# Minibinder edits against a galectin-related protein-like target from Syngnathinae

Target sequence: MAAEQSAARTQRKKWKSSSEKSKVNMSQQEVQTHLAVPFRGDITGGLHPGKKVVIFAVLDSHPDRFYMALTCGCGTIREPPPDVALELCVRFKERQVLRRACVKGGWGAADCAVPFFPFIQGQPFKMEVQCQHAGFLVFLDGQRLFHFHHRVAPLHLVDTLWVRGSVAISKLA

Starting binder: SREEMRREAIRILERRLAHARRDPDAADSLDGMGFMELRVRLADEGLIPDTGDEPKSNAEYIAQIEAHLRRLRSQ

A model of the two together, with the target as the first chain:
Amino acid sequence: MAAEQSAARTQRKKWKSSSEKSKVNMSQQEVQTHLAVPFRGDITGGLHPGKKVVIFAVLDSHPDRFYMALTCGCGTIREPPPDVALELCVRFKERQVLRRACVKGGWGAADCAVPFFPFIQGQPFKMEVQCQHAGFLVFLDGQRLFHFHHRVAPLHLVDTLWVRGSVAISKLA
Amino acid sequence: SREEMRREAIRILERRLAHARRDPDAADSLDGMGFMELRVRLADEGLIPDTGDEPKSNAEYIAQIEAHLRRLRSQ
């Protein structure tokens, strides 16, 4: 009973800490290391074709799932919720990479197909999200994982990166 | 105020519930993160119990929203 209540308080404290706003410059000229997860940071100037976001991370030894999202603004409690240009969820049990967008409060249909499931528990990875004219091209450890057509415009309003779940961030570039 | 927070939380949770009922992937979306942030705020105000991990499925997400709505509406 005391251990369960203590674990619940520890979990709530982690969530309370992670909901605080963080300011991280995502330009290619700035590299951030040892970042807390759940993570929320600015993409200075928003996105444009040619911009990329690079995430170096390590998976937990027994991961359940982890998430990455690119959004228009950082508010998650407001109504309607902010537009989500791309949200992916890596589901380890299902071996899926779910990805979706949200436009004016409407979540679109999810894509889940990937040519392979490249995530290995306990191992580091490099995820690169390249913003191109037609959509996002996403690589894992240099291998193409998927392309996701843009559903949110204009791209410069996409200015917030989120990372959460069974993952630790070693650096962002 | 506490009462304003309670009423706003009910509105937010009702919209999240409607989304989750028509979208089997709602719990994995950013809506799920916003729900977790709201839970922390409501628990801090004593409006809901300080309980629970992140929901592991859409069904658990719906059940948690429903339970919080019942508690909030009864106050």
């Amino acid at each position: 009973m005391a251990a369960e209540q203590s674990a619940a308080r520890t979990q709530r404290k982690k969530w309370k800490s992670s909901s605080e706003k963080s300011k991280v410059n995502m330009s290619q000229q700035e590299v951030q290391t040892h970042l807390a997860v759940p993570f929320r940071g600015d993409i200075t100037g928003g996105l444009h074709p040619g911009k990329k976001v690079v995430i170096f991370a390590v998976l937990d030894s027994h991961p359940d799932r982890f998430y990455m999202a690119l959004t228009c603004g950082c508010g998650t409690i407001r109504e309607p919720p902010p537009d989500v240009a791309l949200e992916l969820c890596v589901r380890f049990k299902e071996r899926q990479v779910l990805r979706r967008a949200c436009v004016k409060g409407g979540w679109g249909a999810a894509d889940c197909a990937v040519p392979f499931f490249p995530f290995i528990q306990g191992q580091p990875f490099k995820m690169e999200v390249q913003c191109q004219h037609a959509g996002f091209l996403v690589f894992l450890d240099g291998q193409r994982l998927f392309h996701f057509h843009h559903r949110v415009a204009p791209l410069h309003l996409v200015d917030t990166l989120w990372v959460r779940g069974s993952v630790a961030i070693s650096k962002l570039a | 105020s506490r009462e304003e927070m309670r009423r706003e939380a009910i509105r937010i949770l009702e919209r999240r519930l409607a989304h989750a009922r028509r979208d089997p992937d709602a719990a994995d979306s950013l809506d799920g993160m916003g729900f977790m942030e709201l839970r922390v705020r409501l628990a801090d105000e004593g409006l809901i119990p300080d309980t629970g991990d992140e929901p592991k499925s859409n069904a658990e997400y719906i059940a948690q929203i429903e339970a919080h709505l019942r508690r909030l509406r009864s106050q």

All structures and binding changes described here were predicted by computation, not observed in experiments.

## 1. E54K

Binder loop residue E54 formed a salt bridge with target R164. The predicted consequence of E54K for complex formation was no real difference, and the starting design remained the template. K54 found no steady partner, which suggests that the bridge had been dispensable.

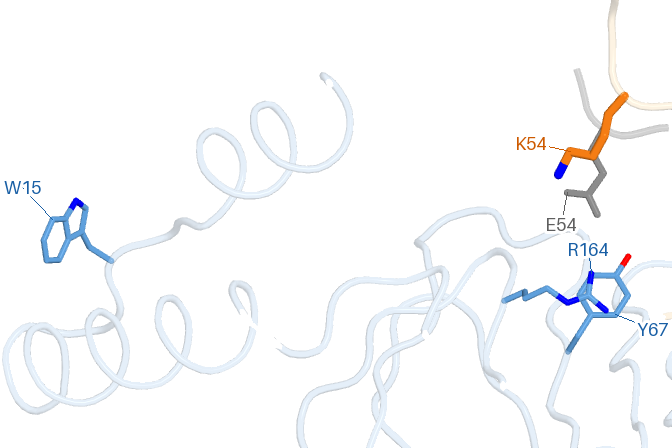
E54K near target W15, Y67 and R164, with the old side chain gray, the new one orange and target residues blue. Here and below, any dashes link polar atoms that lie close in one sampled model; a bond that most other predictions lack is treated as absent in the text.

## 2. S29R, D31G, E37R, D44F

Binder loop residue S29 touched target W107 and R164. In helix 2, D31 grazed target P81 and W107, E37 contacted target S19 and T76, and D44 paired with target R12 and K16. Together the edits greatly weakened the predicted interaction and were dropped. The mutant had no reliable placement. Removing three acids and adding two arginines may have suited this arginine-rich site poorly, but no single edit could be blamed.

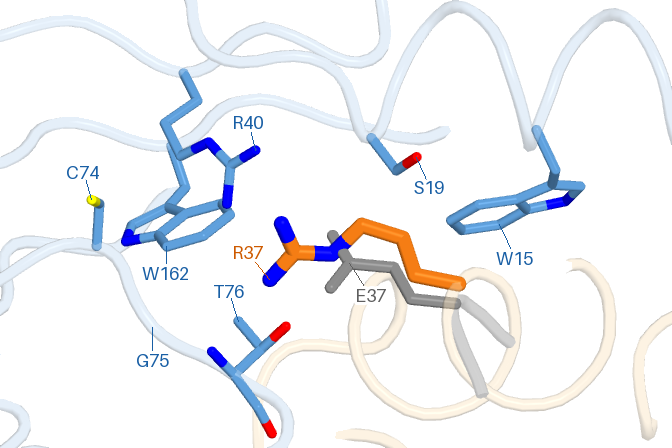
E37R laid onto the template's pose, near target S19, R40, T76 and W162.

## 3. M33Y

M33, in binder helix 2, lay against target W15, W162 and R164. M33Y helped predicted binding, and this mutant became the template. Y33 kept all three partners, reached target P38 and hydrogen-bonded to target S18. A broad aromatic ring probably suited the flat tryptophan and arginine surfaces better than flexible methionine. The binder's E54 bridge disappeared, again suggesting that it was optional.

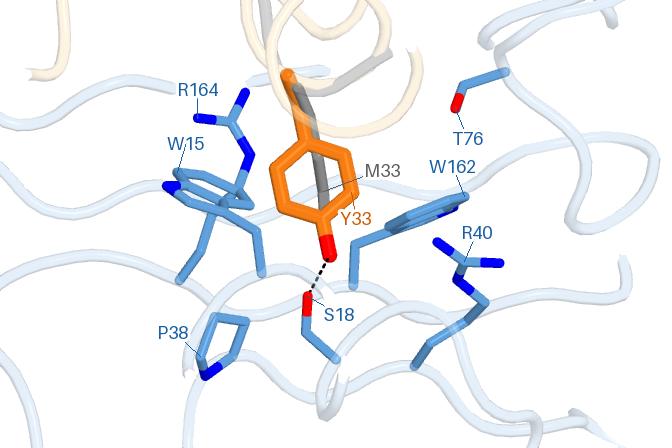
M33Y among target W15, S18, P38, W162 and R164.

## 4. R41M

R41, also in binder helix 2, rested on target I77. Modelled in complex, the R41M mutant appeared to be a stronger binder and took over as the template. M41 touched the same isoleucine and nothing was gained elsewhere, so the contacts did not explain the result. An uncharged, hydrophobic side chain may simply have been a better neighbour for I77.

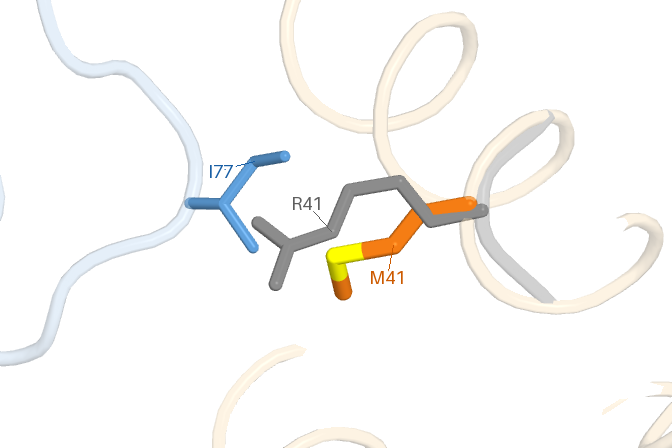
R41M beside target I77.

## 5. S29A

S29, the binder loop residue just before helix 2, packed against target W107. Carrying S29A, the binder was predicted to attach far less firmly, and the template was kept. A29 still touched W107, leaving the loss unexplained by contacts. Serine often caps the start of a helix, so its hydroxyl may have held this part of the binder in shape.

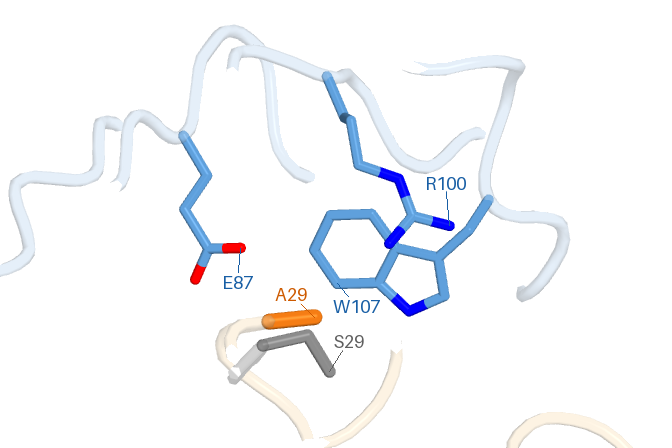
S29A with target E87, R100 and W107.

## 6. E8R, D25L, L30A, E37L

E8, in binder helix 1, grazed target E79, while loop residue D25 paired with target R91 and contacted L98 and R100. In helix 2, L30 lay on target W107 and W162 with its backbone bonded to E87, and E37 bonded to target R40 and T76. Predicted binding strength was much lower than for the template, and the edits were discarded.

The binder shifted position. R8 only brushed target I77, L25 lost the salt bridge and A30 no longer reached W162, although L37 lay against target W15, T76 and W162. The lost charge pair and smaller hydrophobic contact were plausible causes, but neither was tested alone.

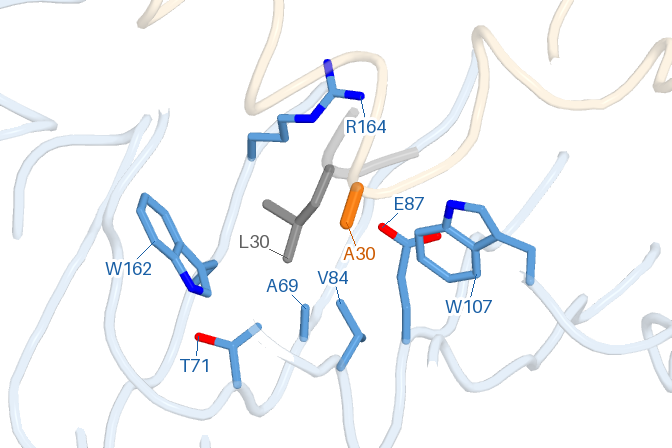
L30A among target A69, V84, E87, W107 and W162.

## 7. H19R

H19, in binder helix 1, leaned on target W107. The computed effect of H19R on complex formation was a gain, making this mutant the template. R19 formed a salt bridge with target E79 and touched P81. Binder R15 lost its own bridge to E79, but binder R11 and R16 gained hydrogen bonds to the target backbone at E79 and R78, respectively. The long, positive side chain probably helped seat helix 1 against this loop.

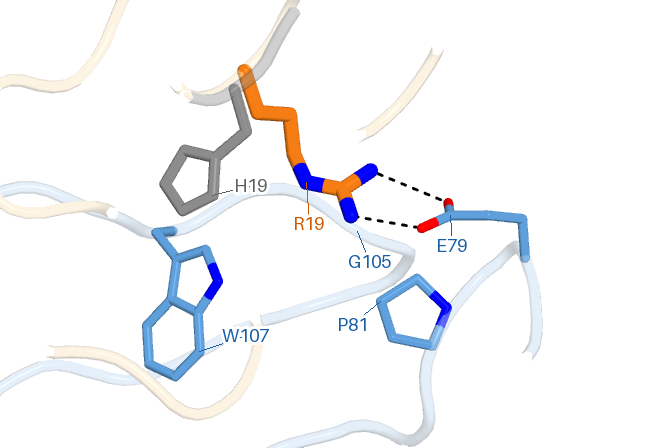
H19R with target E79, P81, G105 and W107.

## 8. S29A

In the template that now carried R19, binder loop residue S29 still lay against target W107. Here S29A weakened the predicted interaction severely and was not kept. A29 retained the contact, but nearby binder D31 lost its hold on W107, and binder R11 lost its bond to target E79. A second large loss supported a structural role for the hydroxyl.

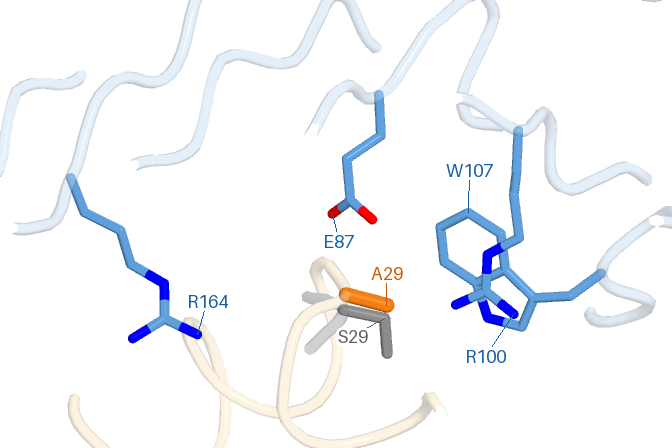
S29A near target E87, R100, W107 and R164.

## 9. G32S, M36N, D53G, E60A

Binder G32 and M36 in helix 2, D53 in a loop and E60 in helix 3 had no steady contact with the target. Evaluated together, the four edits helped predicted binding and were carried into the template. The new residues made no steady contacts either, and a few were lost elsewhere, so the interface offered no explanation. A change in the binder's own shape or charge may have contributed, but no edit could be credited individually.

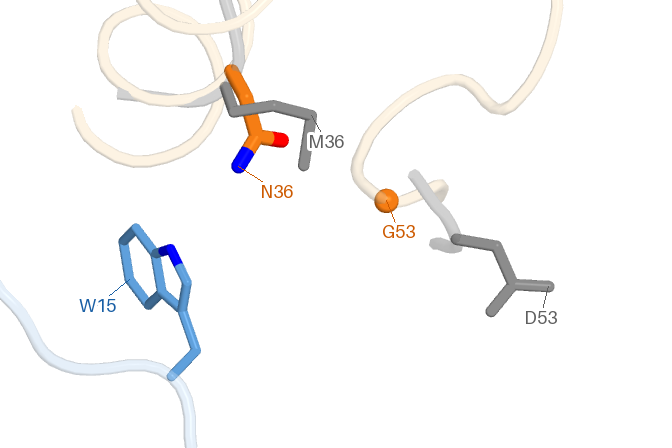
M36N and D53G, shown with target W15.

## 10. D28E

Binder loop residue D28 formed salt bridges with target R65 and R91, hydrogen-bonded to Y67 and packed against C89. The modelled D28E mutant seemed a weaker binder, so the template stood. E28 preserved both bridges but lost the Y67 hydrogen bond and the C89 contact. The extra methylene probably placed the carboxylate less well.

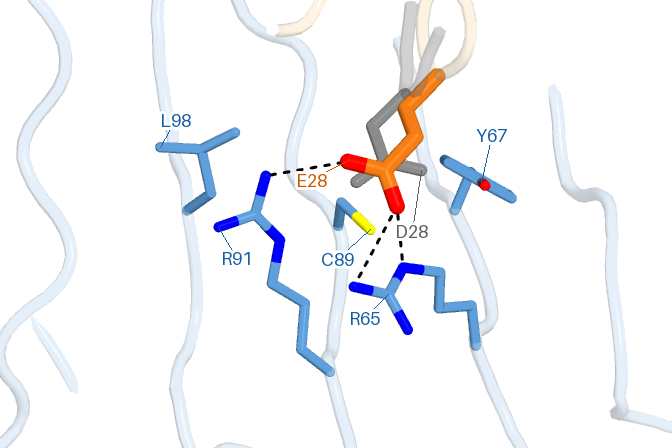
D28E among target R65, Y67, C89 and R91.

## 11. D28H

This edit replaced the same binder aspartate, which bridged target R65 and R91. With D28H, the binder was expected to attach much less firmly, and the edit was dropped. H28 hydrogen-bonded to R65 and touched target Y67 but formed no salt bridge. A mostly neutral ring was evidently a poor substitute for an acid between two arginines.

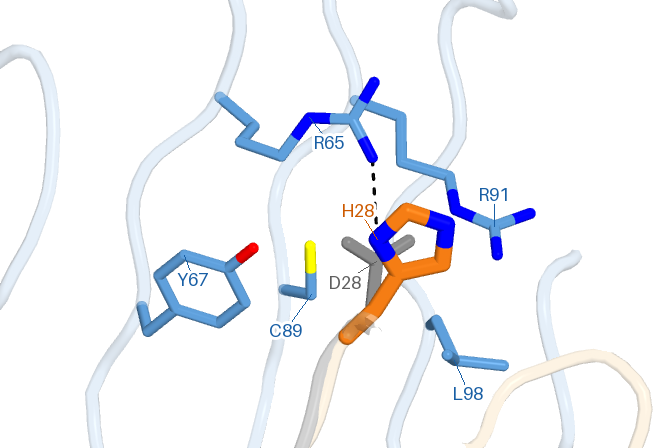
D28H with target R65, Y67, C89 and R91.

## 12. D28V

Besides its polar bonds, binder D28 packed against target Y67 and C89. Computed binding strength for D28V fell far below that of the template, which was retained. V28 touched both residues but lost the salt bridges and the hydrogen bond. Packing alone was apparently not enough here.

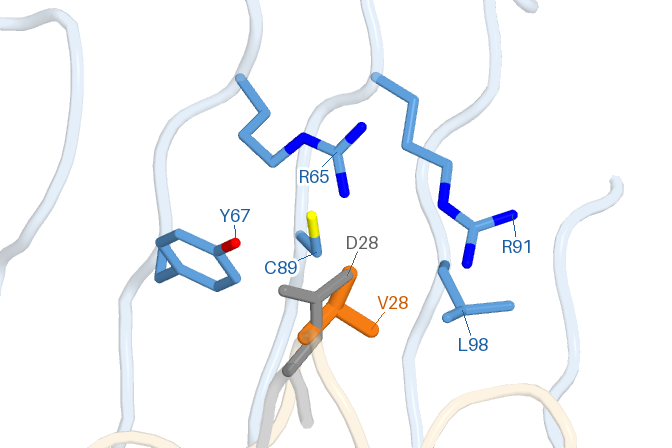
D28V beside target R65, Y67, C89 and R91.

## 13. D31A

D31, near the start of binder helix 2, packed against target W107 and hydrogen-bonded to it. The predicted consequence of D31A was a loss of binding, and it was not carried forward. A31 only grazed the tryptophan, and binder R11 and I12 lost contact with target E79. Aspartate probably helped by accepting a hydrogen bond from the indole, which alanine's methyl group could not do.

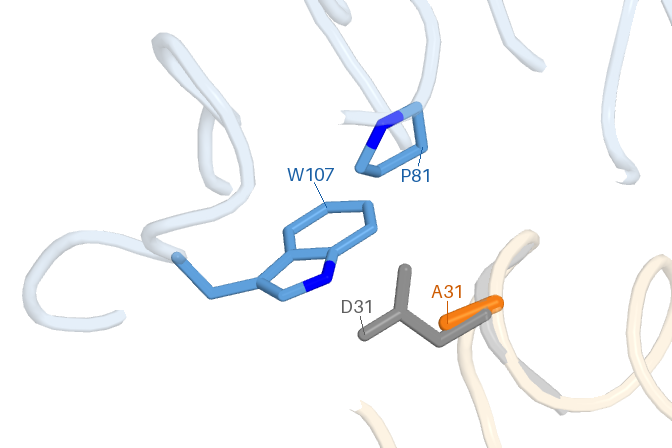
D31A next to target P81 and W107.

## 14. R19Y

R19, in binder helix 1, paired with target E79 and hydrogen-bonded to the backbone of target G105. R19Y weakened the modelled interaction, leaving the template unchanged. Y19 instead bonded to target R100 and lay on W107, while binder R11 and R16 lost their bonds to the backbone of target E79 and R78. Both rings seen here, histidine and tyrosine, settled on W107, whereas arginine reached E79, which likely accounted for its advantage.

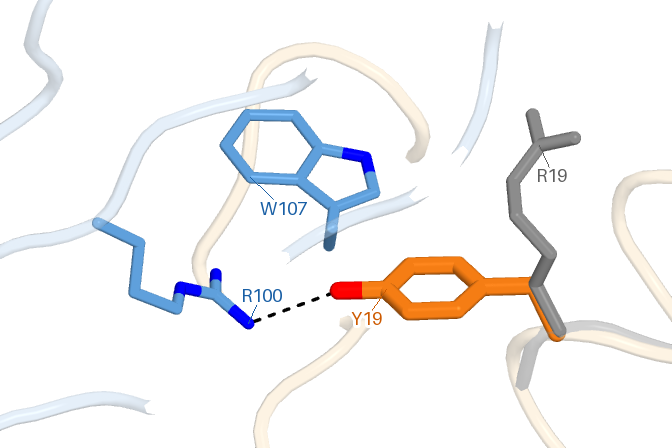
R19Y with target R100 and W107, the old binder laid onto the new pose.

## 15. E37F

E37, in binder helix 2, rested against target I77. E37F badly hurt predicted binding and was discarded. No dependable pose emerged, so the new contacts were unknown. The rigid ring may have been too bulky beside the target loop, or the acid may have mattered more than its modest contact implied.

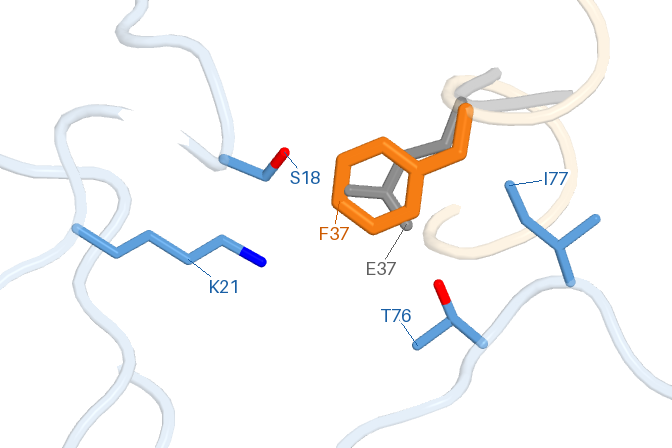
E37F laid onto the template's pose, near target S18, K21, T76 and I77.

## 16. D28N

The carboxylate of binder D28 linked target R65, Y67 and R91. In the model, the D28N mutant appeared to be a far weaker binder and was set aside. It could not be placed on the target with confidence. Asparagine nearly matches aspartate in size but lacks its charge, which pointed to charge as the main requirement.

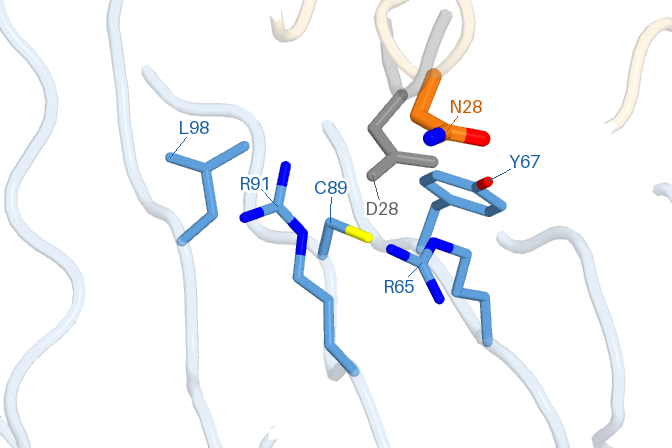
D28N laid onto the template's pose, among target R65, Y67, C89 and R91.

## 17. R15Y, R16W, D28Q, E37F

In binder helix 1, R15 lay against target E79, while R16 paired with E79 and bonded to the backbone of target T76 and R78. Binder D28 bridged target R65 and R91, and binder E37 touched target I77. Carrying all four edits, the binder was predicted to attach far less firmly, and the template stayed. No trustworthy pose was found. E37F and neutral replacements of D28 had each been very costly alone, so little could be inferred about R15Y or R16W.

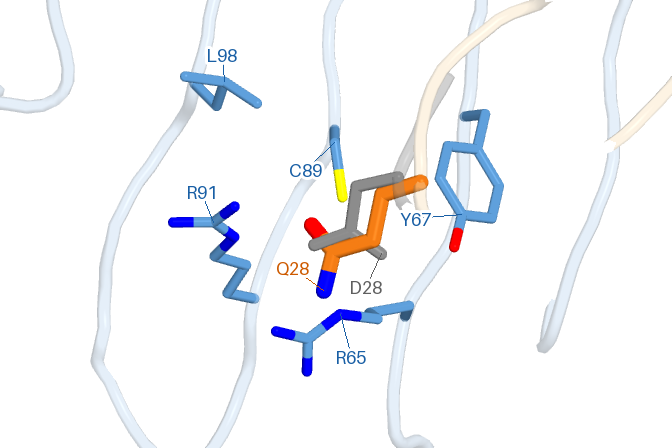
D28Q laid onto the template's pose, with target R65, Y67, C89 and R91.

## The best design

The best design was mutant 9, which carried H19R, G32S, M33Y, M36N, R41M, D53G and E60A. It was predicted to bind far better than the starting design, with a confidently modelled interface.

Final sequence: SREEMRREAIRILERRLARARRDPDAADSLDSYGFNELRVMLADEGLIPDTGGEPKSNAAYIAQIEAHLRRLRSQ

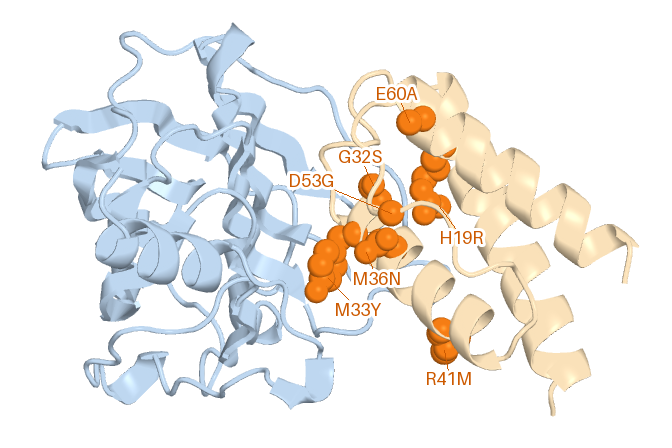
The whole final complex, with the target pale blue, the binder pale orange and side chains that differ from the start shown as orange spheres.

## What the predictions favored

The predictions favored an acidic binder loop across the target's arginine-rich strands. Binder position 28 needed aspartate between target R65 and R91: glutamate was worse, and histidine, valine and asparagine were far worse. Binder D23 and D25 added salt bridges to target R100 and R91, though neither was tested alone.

Against target W107, the binder did better with serine at 29 and aspartate at 31 than with alanine at either. Target W162 was met by hydrophobic binder side chains, leucine at 30 and preferably tyrosine at 33. The target loop from T76 to E79 favored arginine at binder position 19, supported by binder R11, R15 and R16. Near target I77, methionine was preferred to arginine at binder position 41, although that contact was absent from the final model.

The changes to avoid were neutralizing or lengthening binder D28, removing the hydroxyl of S29, trimming D31 to alanine, and placing a ring at 19 or phenylalanine at 37.